Changing a minibinder against Sedlin

The target is Sedlin from Saccharomycetales.

Target sequence: MTILFVSLISRDNRPLYIQPFVAGSAADERTANELLKYNFLSHMSLDIFESPFAQPAPDPNTKKTYVLLFVQDGVYVFGHQTSTGLRIVVGATRAENELPDEGLNGVFADIQRAYLKLVCNPFKTIESENEEIENPRFDRQIKEAVARWENRSLST

Starting binder sequence: MSKLDKIIKLFEKMIKETDNSKFKYIHRRFKRALKWLKYFKRKIEKNGYSESVEDNSAFLFRERLKVLEKEYRLIKSQ

Predicted starting complex, target first:
Amino acid sequence: MTILFVSLISRDNRPLYIQPFVAGSAADERTANELLKYNFLSHMSLDIFESPFAQPAPDPNTKKTYVLLFVQDGVYVFGHQTSTGLRIVVGATRAENELPDEGLNGVFADIQRAYLKLVCNPFKTIESENEEIENPRFDRQIKEAVARWENRSLST
Amino acid sequence: MSKLDKIIKLFEKMIKETDNSKFKYIHRRFKRALKWLKYFKRKIEKNGYSESVEDNSAFLFRERLKVLEKEYRLIKSQ
């Protein structure tokens, strides 16, 4: 399984952050079309988060803090809503025909921790809960969280 | 007027038309979709993406609009 993107969504359904994990630059048309795809998948996840009939709770028989929201075009879209209403979305593709556990608890925890560091920083004087995140340290922390997850099976 | 600007106007029309208590759920979905369209439009403007990327965006958000309008018509007919 490979992580394709990470998204953060405000309580007010505003996109805060989308980080793709594919090769390319922002000016590359391929990268732009992938960002569009991930923007759209992240938007679609809100149909589940906001649905009165959706089951947002993790399986009680697992220790997972997240849920599978939907699968589209070979992309598994996982989500977690924090107690403050922040929504974290992780899109991944399946690389193996058998994967017993995604092991994404650490990824979701690391992303939430990175966000809390960003919003609780006293030197960040202007923080709108709907303001897009443009912060190189935050970018690095998200990339590091994904890299730790990517290395989880290799270190065994 | 860009293709995305035309679609923004269509979403704004539907947001105005659904702004009442009967359509509260679908109204929020129109508003949410417009927020995400505007977000991607800002990315196009900031990064200088090609007209081809704008056309792809317009297609996807127009298809989303059609889905939401169909659901609105079903609610309205009840």
């Amino acid at each position: 399984m490979t992580i394709l993107f990470v998204s953060l969504i405000s309580r007010d359904n505003r996109p805060l952050y989308i980080q793709p994990f594919v090769a390319g630059s922002a000016a590359d048309e391929r990268t732009a079309n992938e960002l569009l795809k991930y923007n759209f998948l992240s938007h679609m996840s809100l149909d589940i988060f906001e649905s009165p009939f959706a089951q947002p709770a993790p399986d009680p028989n697992t220790k997972k803090t997240y849920v599978l929201l939907f699968v589209q075009d070979g992309v598994y879209v996982f989500g977690h809503q924090t107690s403050t209403g922040l929504r974290i979305v992780v899109g991944a593709t399946r690389a193996e025909n058998e994967l017993p556990d995604e092991g994404l608890n650490g990824v979701f925890a690391d992303i939430q921790r990175a966000y809390l560091k960003l919003v609780c920083n006293p030197f960040k004087t202007i923080e709108s809960e709907n303001e897009e995140i443009e912060n190189p340290r935050f970018d690095r922390q998200i990339k590091e969280a994904v890299a730790r997850w990517e290395n989880r099976s290799l270190s065994t | 007027m860009s293709k995305l600007d035309k679609i923004i106007k269509l979403f704004e029309k539907m947001i105005k038309e659904t702004d009442n208590s009967k359509f509260k759920y679908i109204h929020r979905r129109f508003k949410r979709a417009l927020k995400w369209l505007k977000y991607f439009k800002r990315k196009i403007e900031k990064n200088g993406y090609s007209e081809s990327v704008e056309d792809n965006s317009a297609f996807l958000f127009r298809e989303r609009l059609k889905v939401l309008e169909k659901e609105y018509r079903l609610i309205k007919s009840q």

All structures and outcomes here were computed rather than measured, so each binding label reflects only how a predicted interface was rated.

1. The V53K mutant was predicted to weaken binding. Val53, on the binder's third helix, had rested against the target's Glu29 and Ala32, and with lysine there the complex could not be modelled reliably. Although a nearby glutamate might seem to invite a positive charge, this spot probably suited a compact nonpolar side chain better.

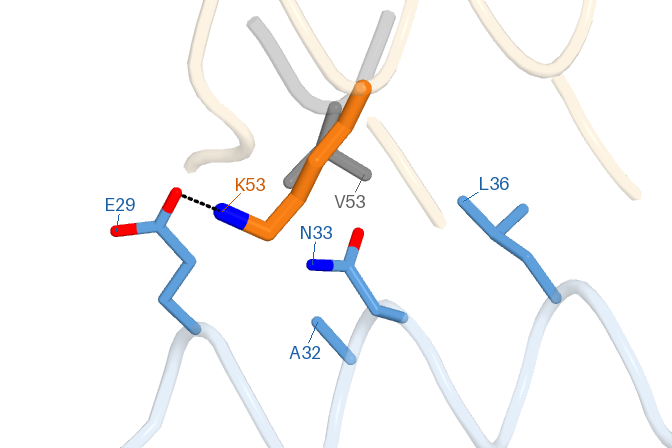
V53K near the target's Glu29, Ala32, Asn33 and Leu36, with the old side chain gray, the new one orange and target residues blue. In every panel, a dashed line is a polar contact in that particular model; a bond that most other predictions lack is treated as absent in the text.

2. With K46D and Y49R together, the predicted effect was negative. Lys46, on the binder's second helix, had formed a salt bridge with the target's Glu134, while Tyr49, in the following loop, lay against the target's Ala32. The mutant's placement was uncertain. Either an acid facing an acid or the loss of the ring could have been responsible.

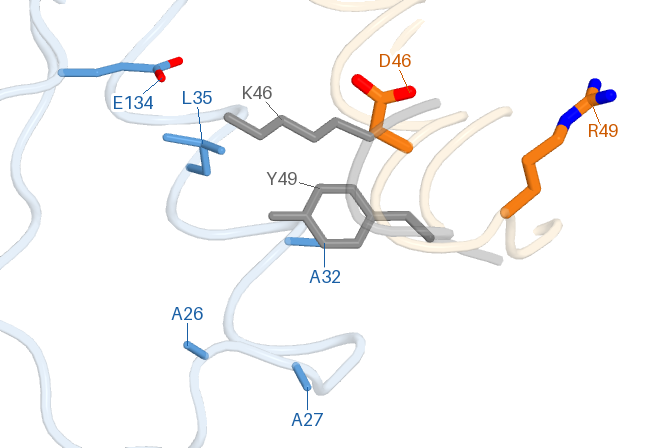
Y49R and K46D, with the target's Ala26, Ala27, Ala32, Leu35 and Glu134.

3. Combining Y39S with L60M left predicted binding about the same. The binder's Tyr39 had covered the target's Pro15, Ile18 and Glu132, whereas serine offered just a hydrogen bond to Glu132. On the third helix, methionine reached the target's Leu36 and Phe40 as leucine had. The new hydrogen bond may have offset the lost packing, but the baseline was kept.

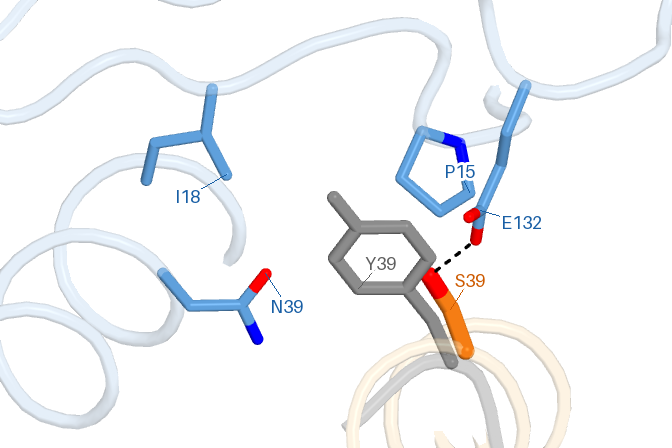
Y39S, with the target's Pro15, Ile18, Asn39 and Glu132.

4. S57A was expected to give a stronger binder and became the baseline. Both serine and alanine at this third-helix position touched the target's Leu36, so no added contact explained the gain. Alanine favors helices and spares a hydroxyl from sitting against a hydrocarbon side chain, and either property could have helped.

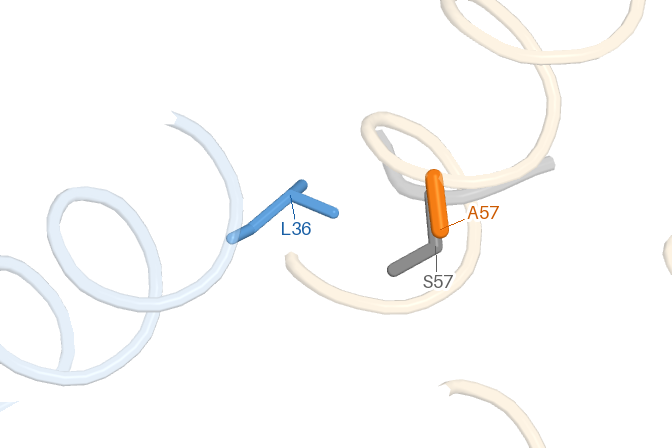
S57A beside the target's Leu36.

5. The modelled interface deteriorated with Y25L and W36L, both on the second helix. The binder's Trp36 had nestled among the target's Ile9, Pro15, Asn39, Ser42, His43 and Leu46 and hydrogen-bonded to the backbone of Asn13. Leucine, smaller and with no side-chain donor, reached only the target's Phe40 and His43. The binder's position 25 also lost its contact with the target's Pro52, so the tryptophan was a likely but unproven cause.

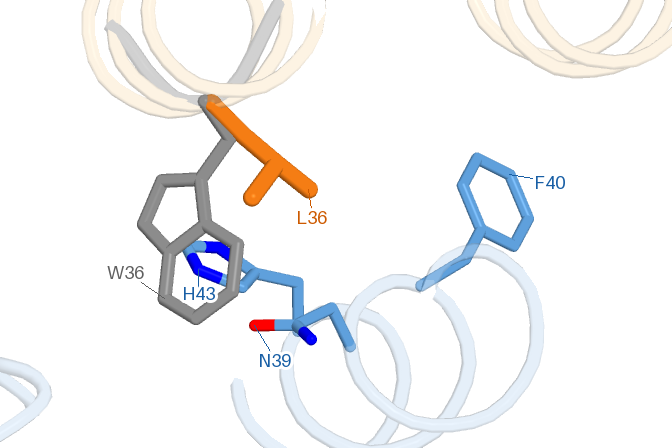
W36L, with the old binder laid onto the new pose and the target's Asn39, Phe40 and His43 drawn.

6. L60Y was computed to be unfavorable. Leucine had spanned the target's Leu36 and Phe40, but tyrosine met only Phe40, which in turn lost its contacts with the binder's Phe61 and Arg64. The second helix picked up packing on the target's Ile18 and Leu35. The ring may have disturbed how its neighbors sat in this baseline, though the contacts did not settle the cause.

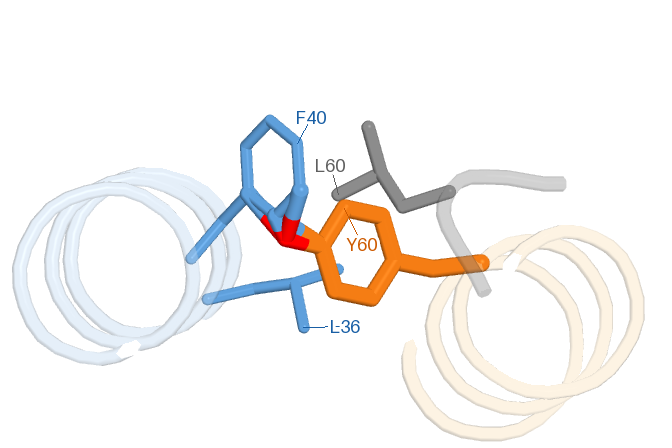
L60Y, with the target's Leu36 and Phe40.

7. The predicted effect of R28K with F40M was neutral, and neither was kept. The binder's Arg28 only grazed the target's Glu50 in this baseline, and lysine found no lasting partner. Methionine lay against the target's Leu36 and Asn39 just as the binder's Phe40 had, suggesting that an aromatic ring was dispensable there.

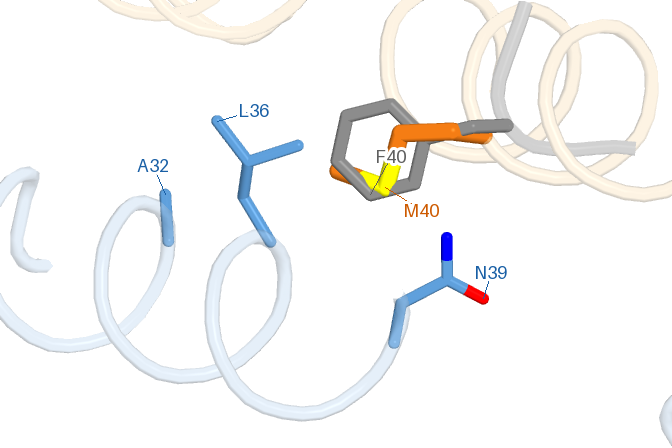
F40M, with the target's Ala32, Leu36 and Asn39.

8. F40N and R64Y together were predicted to strengthen binding greatly, and both entered the baseline. The binder's new Asn40 still touched the target's Leu36 and now hydrogen-bonded to Asn39. On the third helix, Arg64 had contacted the target's Phe40 and formed a salt bridge with Asp47; tyrosine lay across Phe40, His43 and Asp47 and hydrogen-bonded to that aspartate. The binder's Arg32 also gained a hydrogen bond to the target's His43. Both new side chains combined packing with a polar bond, a plausible source of the gain, but their shares could not be separated.

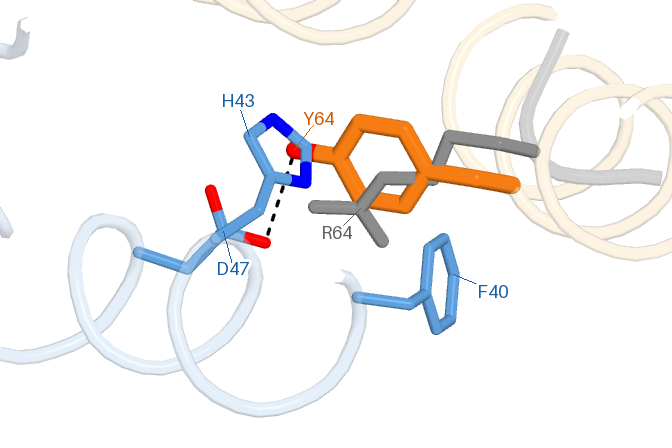
R64Y, with the target's Phe40, His43 and Asp47.

9. The R29L mutant was expected to be a weaker binder. Arg29, on the binder's second helix, had formed a salt bridge with the target's Asp47, which leucine scarcely reached. The binder's Tyr25 also came away from the target's Pro52. This single change suggested that a positive charge was useful opposite the aspartate.

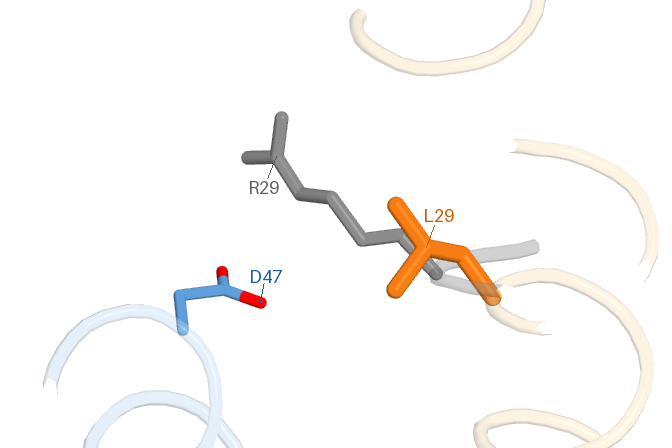
R29L beside the target's Asp47.

10. For R29E with F61L, the predicted effect was strongly negative. No dependable arrangement of the complex emerged, so only the old contacts were known: the binder's Arg29 paired with the target's Asp47, and its Phe61 leaned on the target's Phe40. Glutamate would be expected to repel Asp47, consistent with the previous mutant, but losing the ring at position 61 may also have mattered.

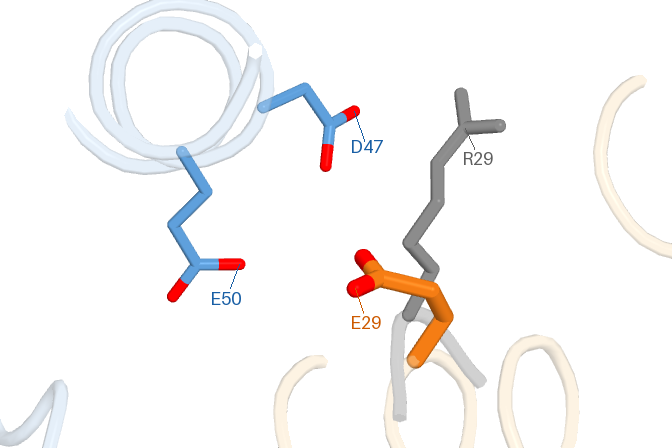
R29E, with the target's Asp47 and Glu50.

11. N40V with L60V made the modelled interface deteriorate sharply. The binder's Val40 touched the target's Leu36 and Asn39 but could not supply asparagine's hydrogen bond, while Val60 kept the target's Phe40 and lost Leu36. Farther off, the binder's Arg32 let go of the target's His43, and its Tyr39 stopped hydrogen-bonding to Glu132. Valine branches close to the backbone and suits helices less than leucine does, which may have added to the damage.

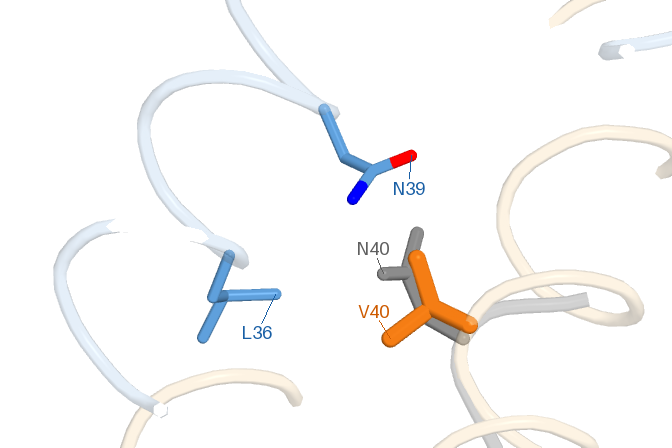
N40V, with the target's Leu36 and Asn39.

12. The pair R32H and Y39F was computed to be highly unfavorable. The binder's Arg32 had run alongside the target's Asn13, His43 and Leu46, hydrogen-bonded to His43 and the Leu46 backbone, and formed salt bridges with Asp47 and Glu50. Histidine is shorter and mostly uncharged, and phenylalanine lacks the hydroxyl with which the binder's Tyr39 could bond to the target's Glu132. The mutant's position on the target was doubtful, so these losses were inferred and neither change could be singled out.

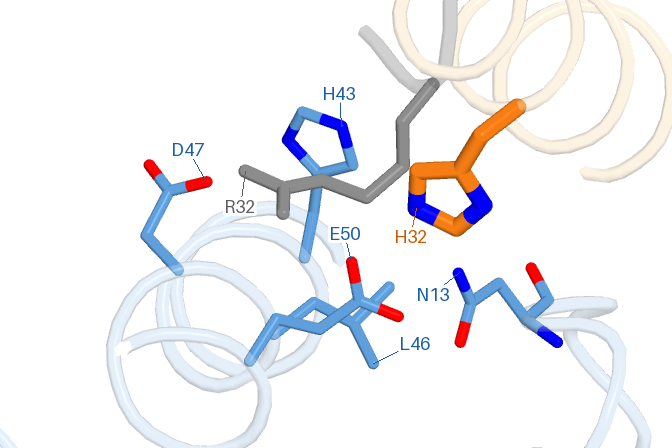
R32H, with the target's Asn13, His43, Leu46, Asp47 and Glu50.

13. L60N made little difference to predicted binding and was not kept. Asparagine stayed against the target's Phe40 but lost Leu36, as did the binder's Ala57. Meanwhile the binder's Ile44, Phe61 and Tyr64 gained contacts with the target's Leu36, His43 and Met44, respectively, perhaps in compensation. Losing Leu36 at position 60 was therefore not enough by itself to explain the earlier setbacks.

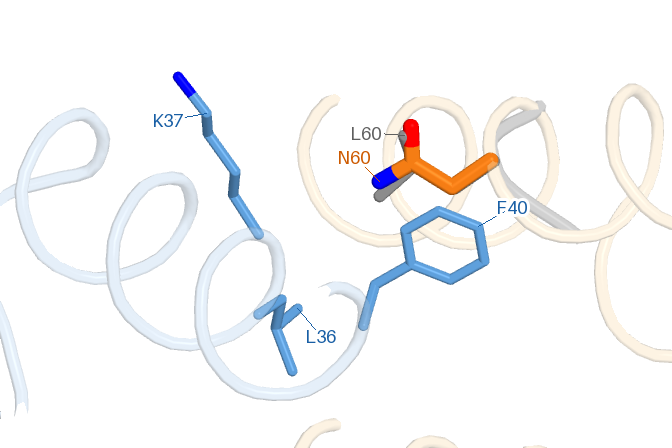
L60N, with the target's Leu36, Lys37 and Phe40.

14. With L4I and L60Y, the modelled interface improved, and this mutant became the baseline. Position 4, on the binder's first helix, made no sustained target contact before or after. Tyr60 retained the target's Leu36 and Phe40 and extended to Lys37, while the binder's Phe61 gained the target's His43 and its Tyr64 gained Met44. The same tyrosine had been unfavorable in mutant 6, before Asn40 and Tyr64 were in the binder. Those residues may have let the ring fit differently, although an indirect effect of L4I could not be excluded.

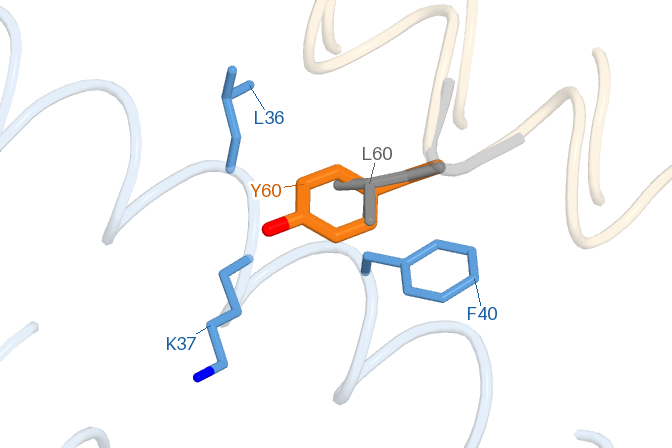
L60Y, with the target's Leu36, Lys37 and Phe40.

15. W36Y with F61Y was expected to yield a much weaker binder. The binder's Tyr36 kept most of tryptophan's partners but lost the target's Leu46 and the hydrogen bond to the Asn13 backbone. Tyr61 held the target's Phe40 but not His43, from which the binder's Arg32 also separated. Staying aromatic was not sufficient for this pair, possibly because tyrosine cannot reproduce the shape and donor position of tryptophan.

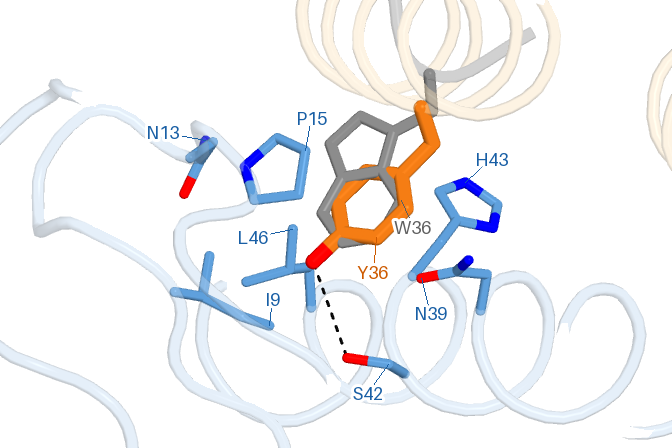
W36Y, with the target's Ile9, Asn13, Pro15, Asn39, Ser42, His43 and Leu46.

16. A33E and Y49L were together predicted to weaken binding substantially. The binder's Ala33 had hardly reached the target's His43; glutamate hydrogen-bonded to it, but the binder's Arg32 lost its own bond to that histidine. In the binder's loop, leucine gave up both tyrosine's packing on the target's Ala32 and its hydrogen bond to the Ala26 backbone. The salt bridge from the binder's Arg28 to the target's Glu50 also vanished. The new interactions apparently did not repay these losses.

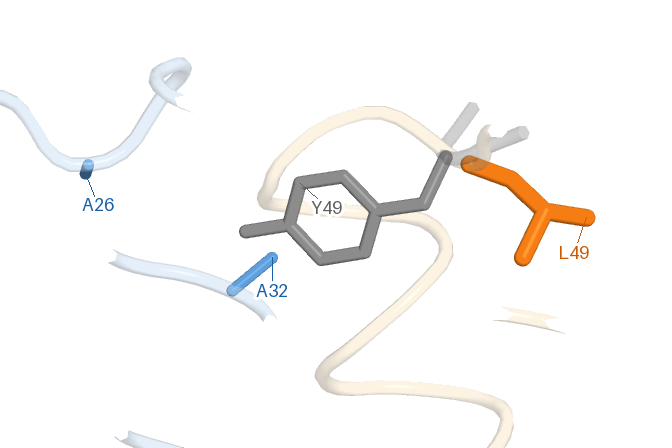
Y49L, with the target's Ala26 and Ala32.

17. The combination of A33K and S50M was computed to be very unfavorable, and its pose could not be trusted. Lysine may have crowded the space beside the target's His43, which the binder's alanine had only brushed. In the binder's loop, methionine removed the hydroxyl of Ser50, a residue that had hydrogen-bonded to the target's Glu29. Either change could have been at fault.

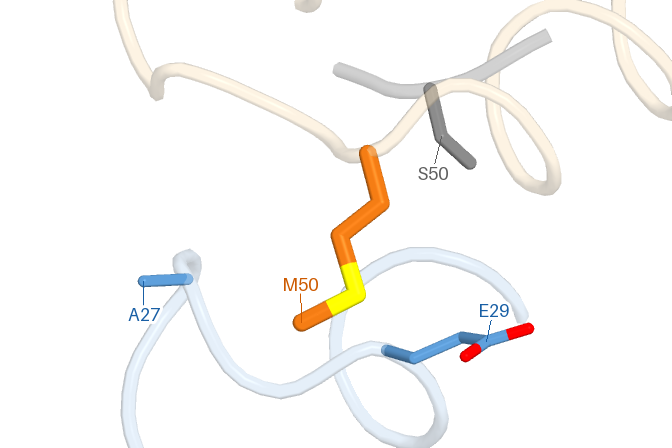
S50M, with the target's Ala27 and Glu29.

The best design overall was mutant 14, carrying L4I, F40N, S57A, L60Y and R64Y. Its interface was modelled with confidence, and it was predicted to bind far better than the starting design.

Final binder sequence: MSKIDKIIKLFEKMIKETDNSKFKYIHRRFKRALKWLKYNKRKIEKNGYSESVEDNAAFYFREYLKVLEKEYRLIKSQ

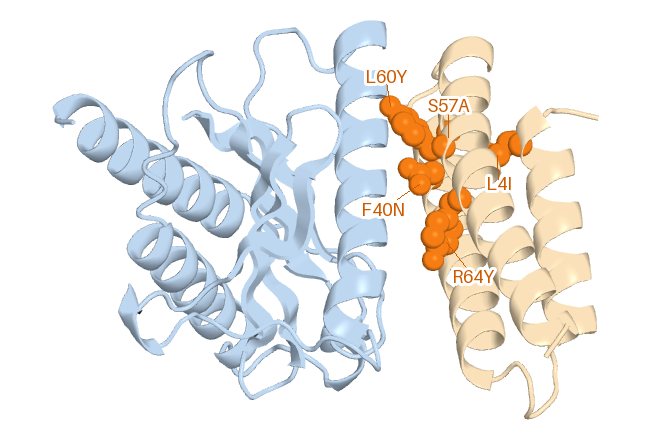
The final complex, with the target pale blue, the binder pale orange and side chains that differ from the start as orange spheres.

On the binder's second helix, the predictions favored Trp36 lying between the target's Pro15 and His43 and bonding to the Asn13 backbone, with Arg29 and Arg32 facing the target's Asp47. Small Ala33 and hydrogen-bonding Asn40 accompanied them, and Lys43 and Lys46 paired with the target's Glu132 and Glu134. In the binder's loop, Tyr49 and Ser50 supplied hydrogen bonds to the target's Ala26 backbone and Glu29.

On the third helix, the predictions favored compact nonpolar Val53 and Ala57 near the target's Ala32 and Leu36, followed by aromatic Tyr60, Phe61 and Tyr64 around the target's Phe40, with Tyr64 also bonding to Asp47. The best choice at position 60 appeared to depend on the rest of the binder.

The clearest things to avoid were lysine at binder position 53 and giving up the positive charge at 29. Mutants that replaced the binder's Arg32, Trp36 or Tyr49, enlarged Ala33 or put an acid at 46 were also predicted to bind less well, although each carried a second change that may share the blame.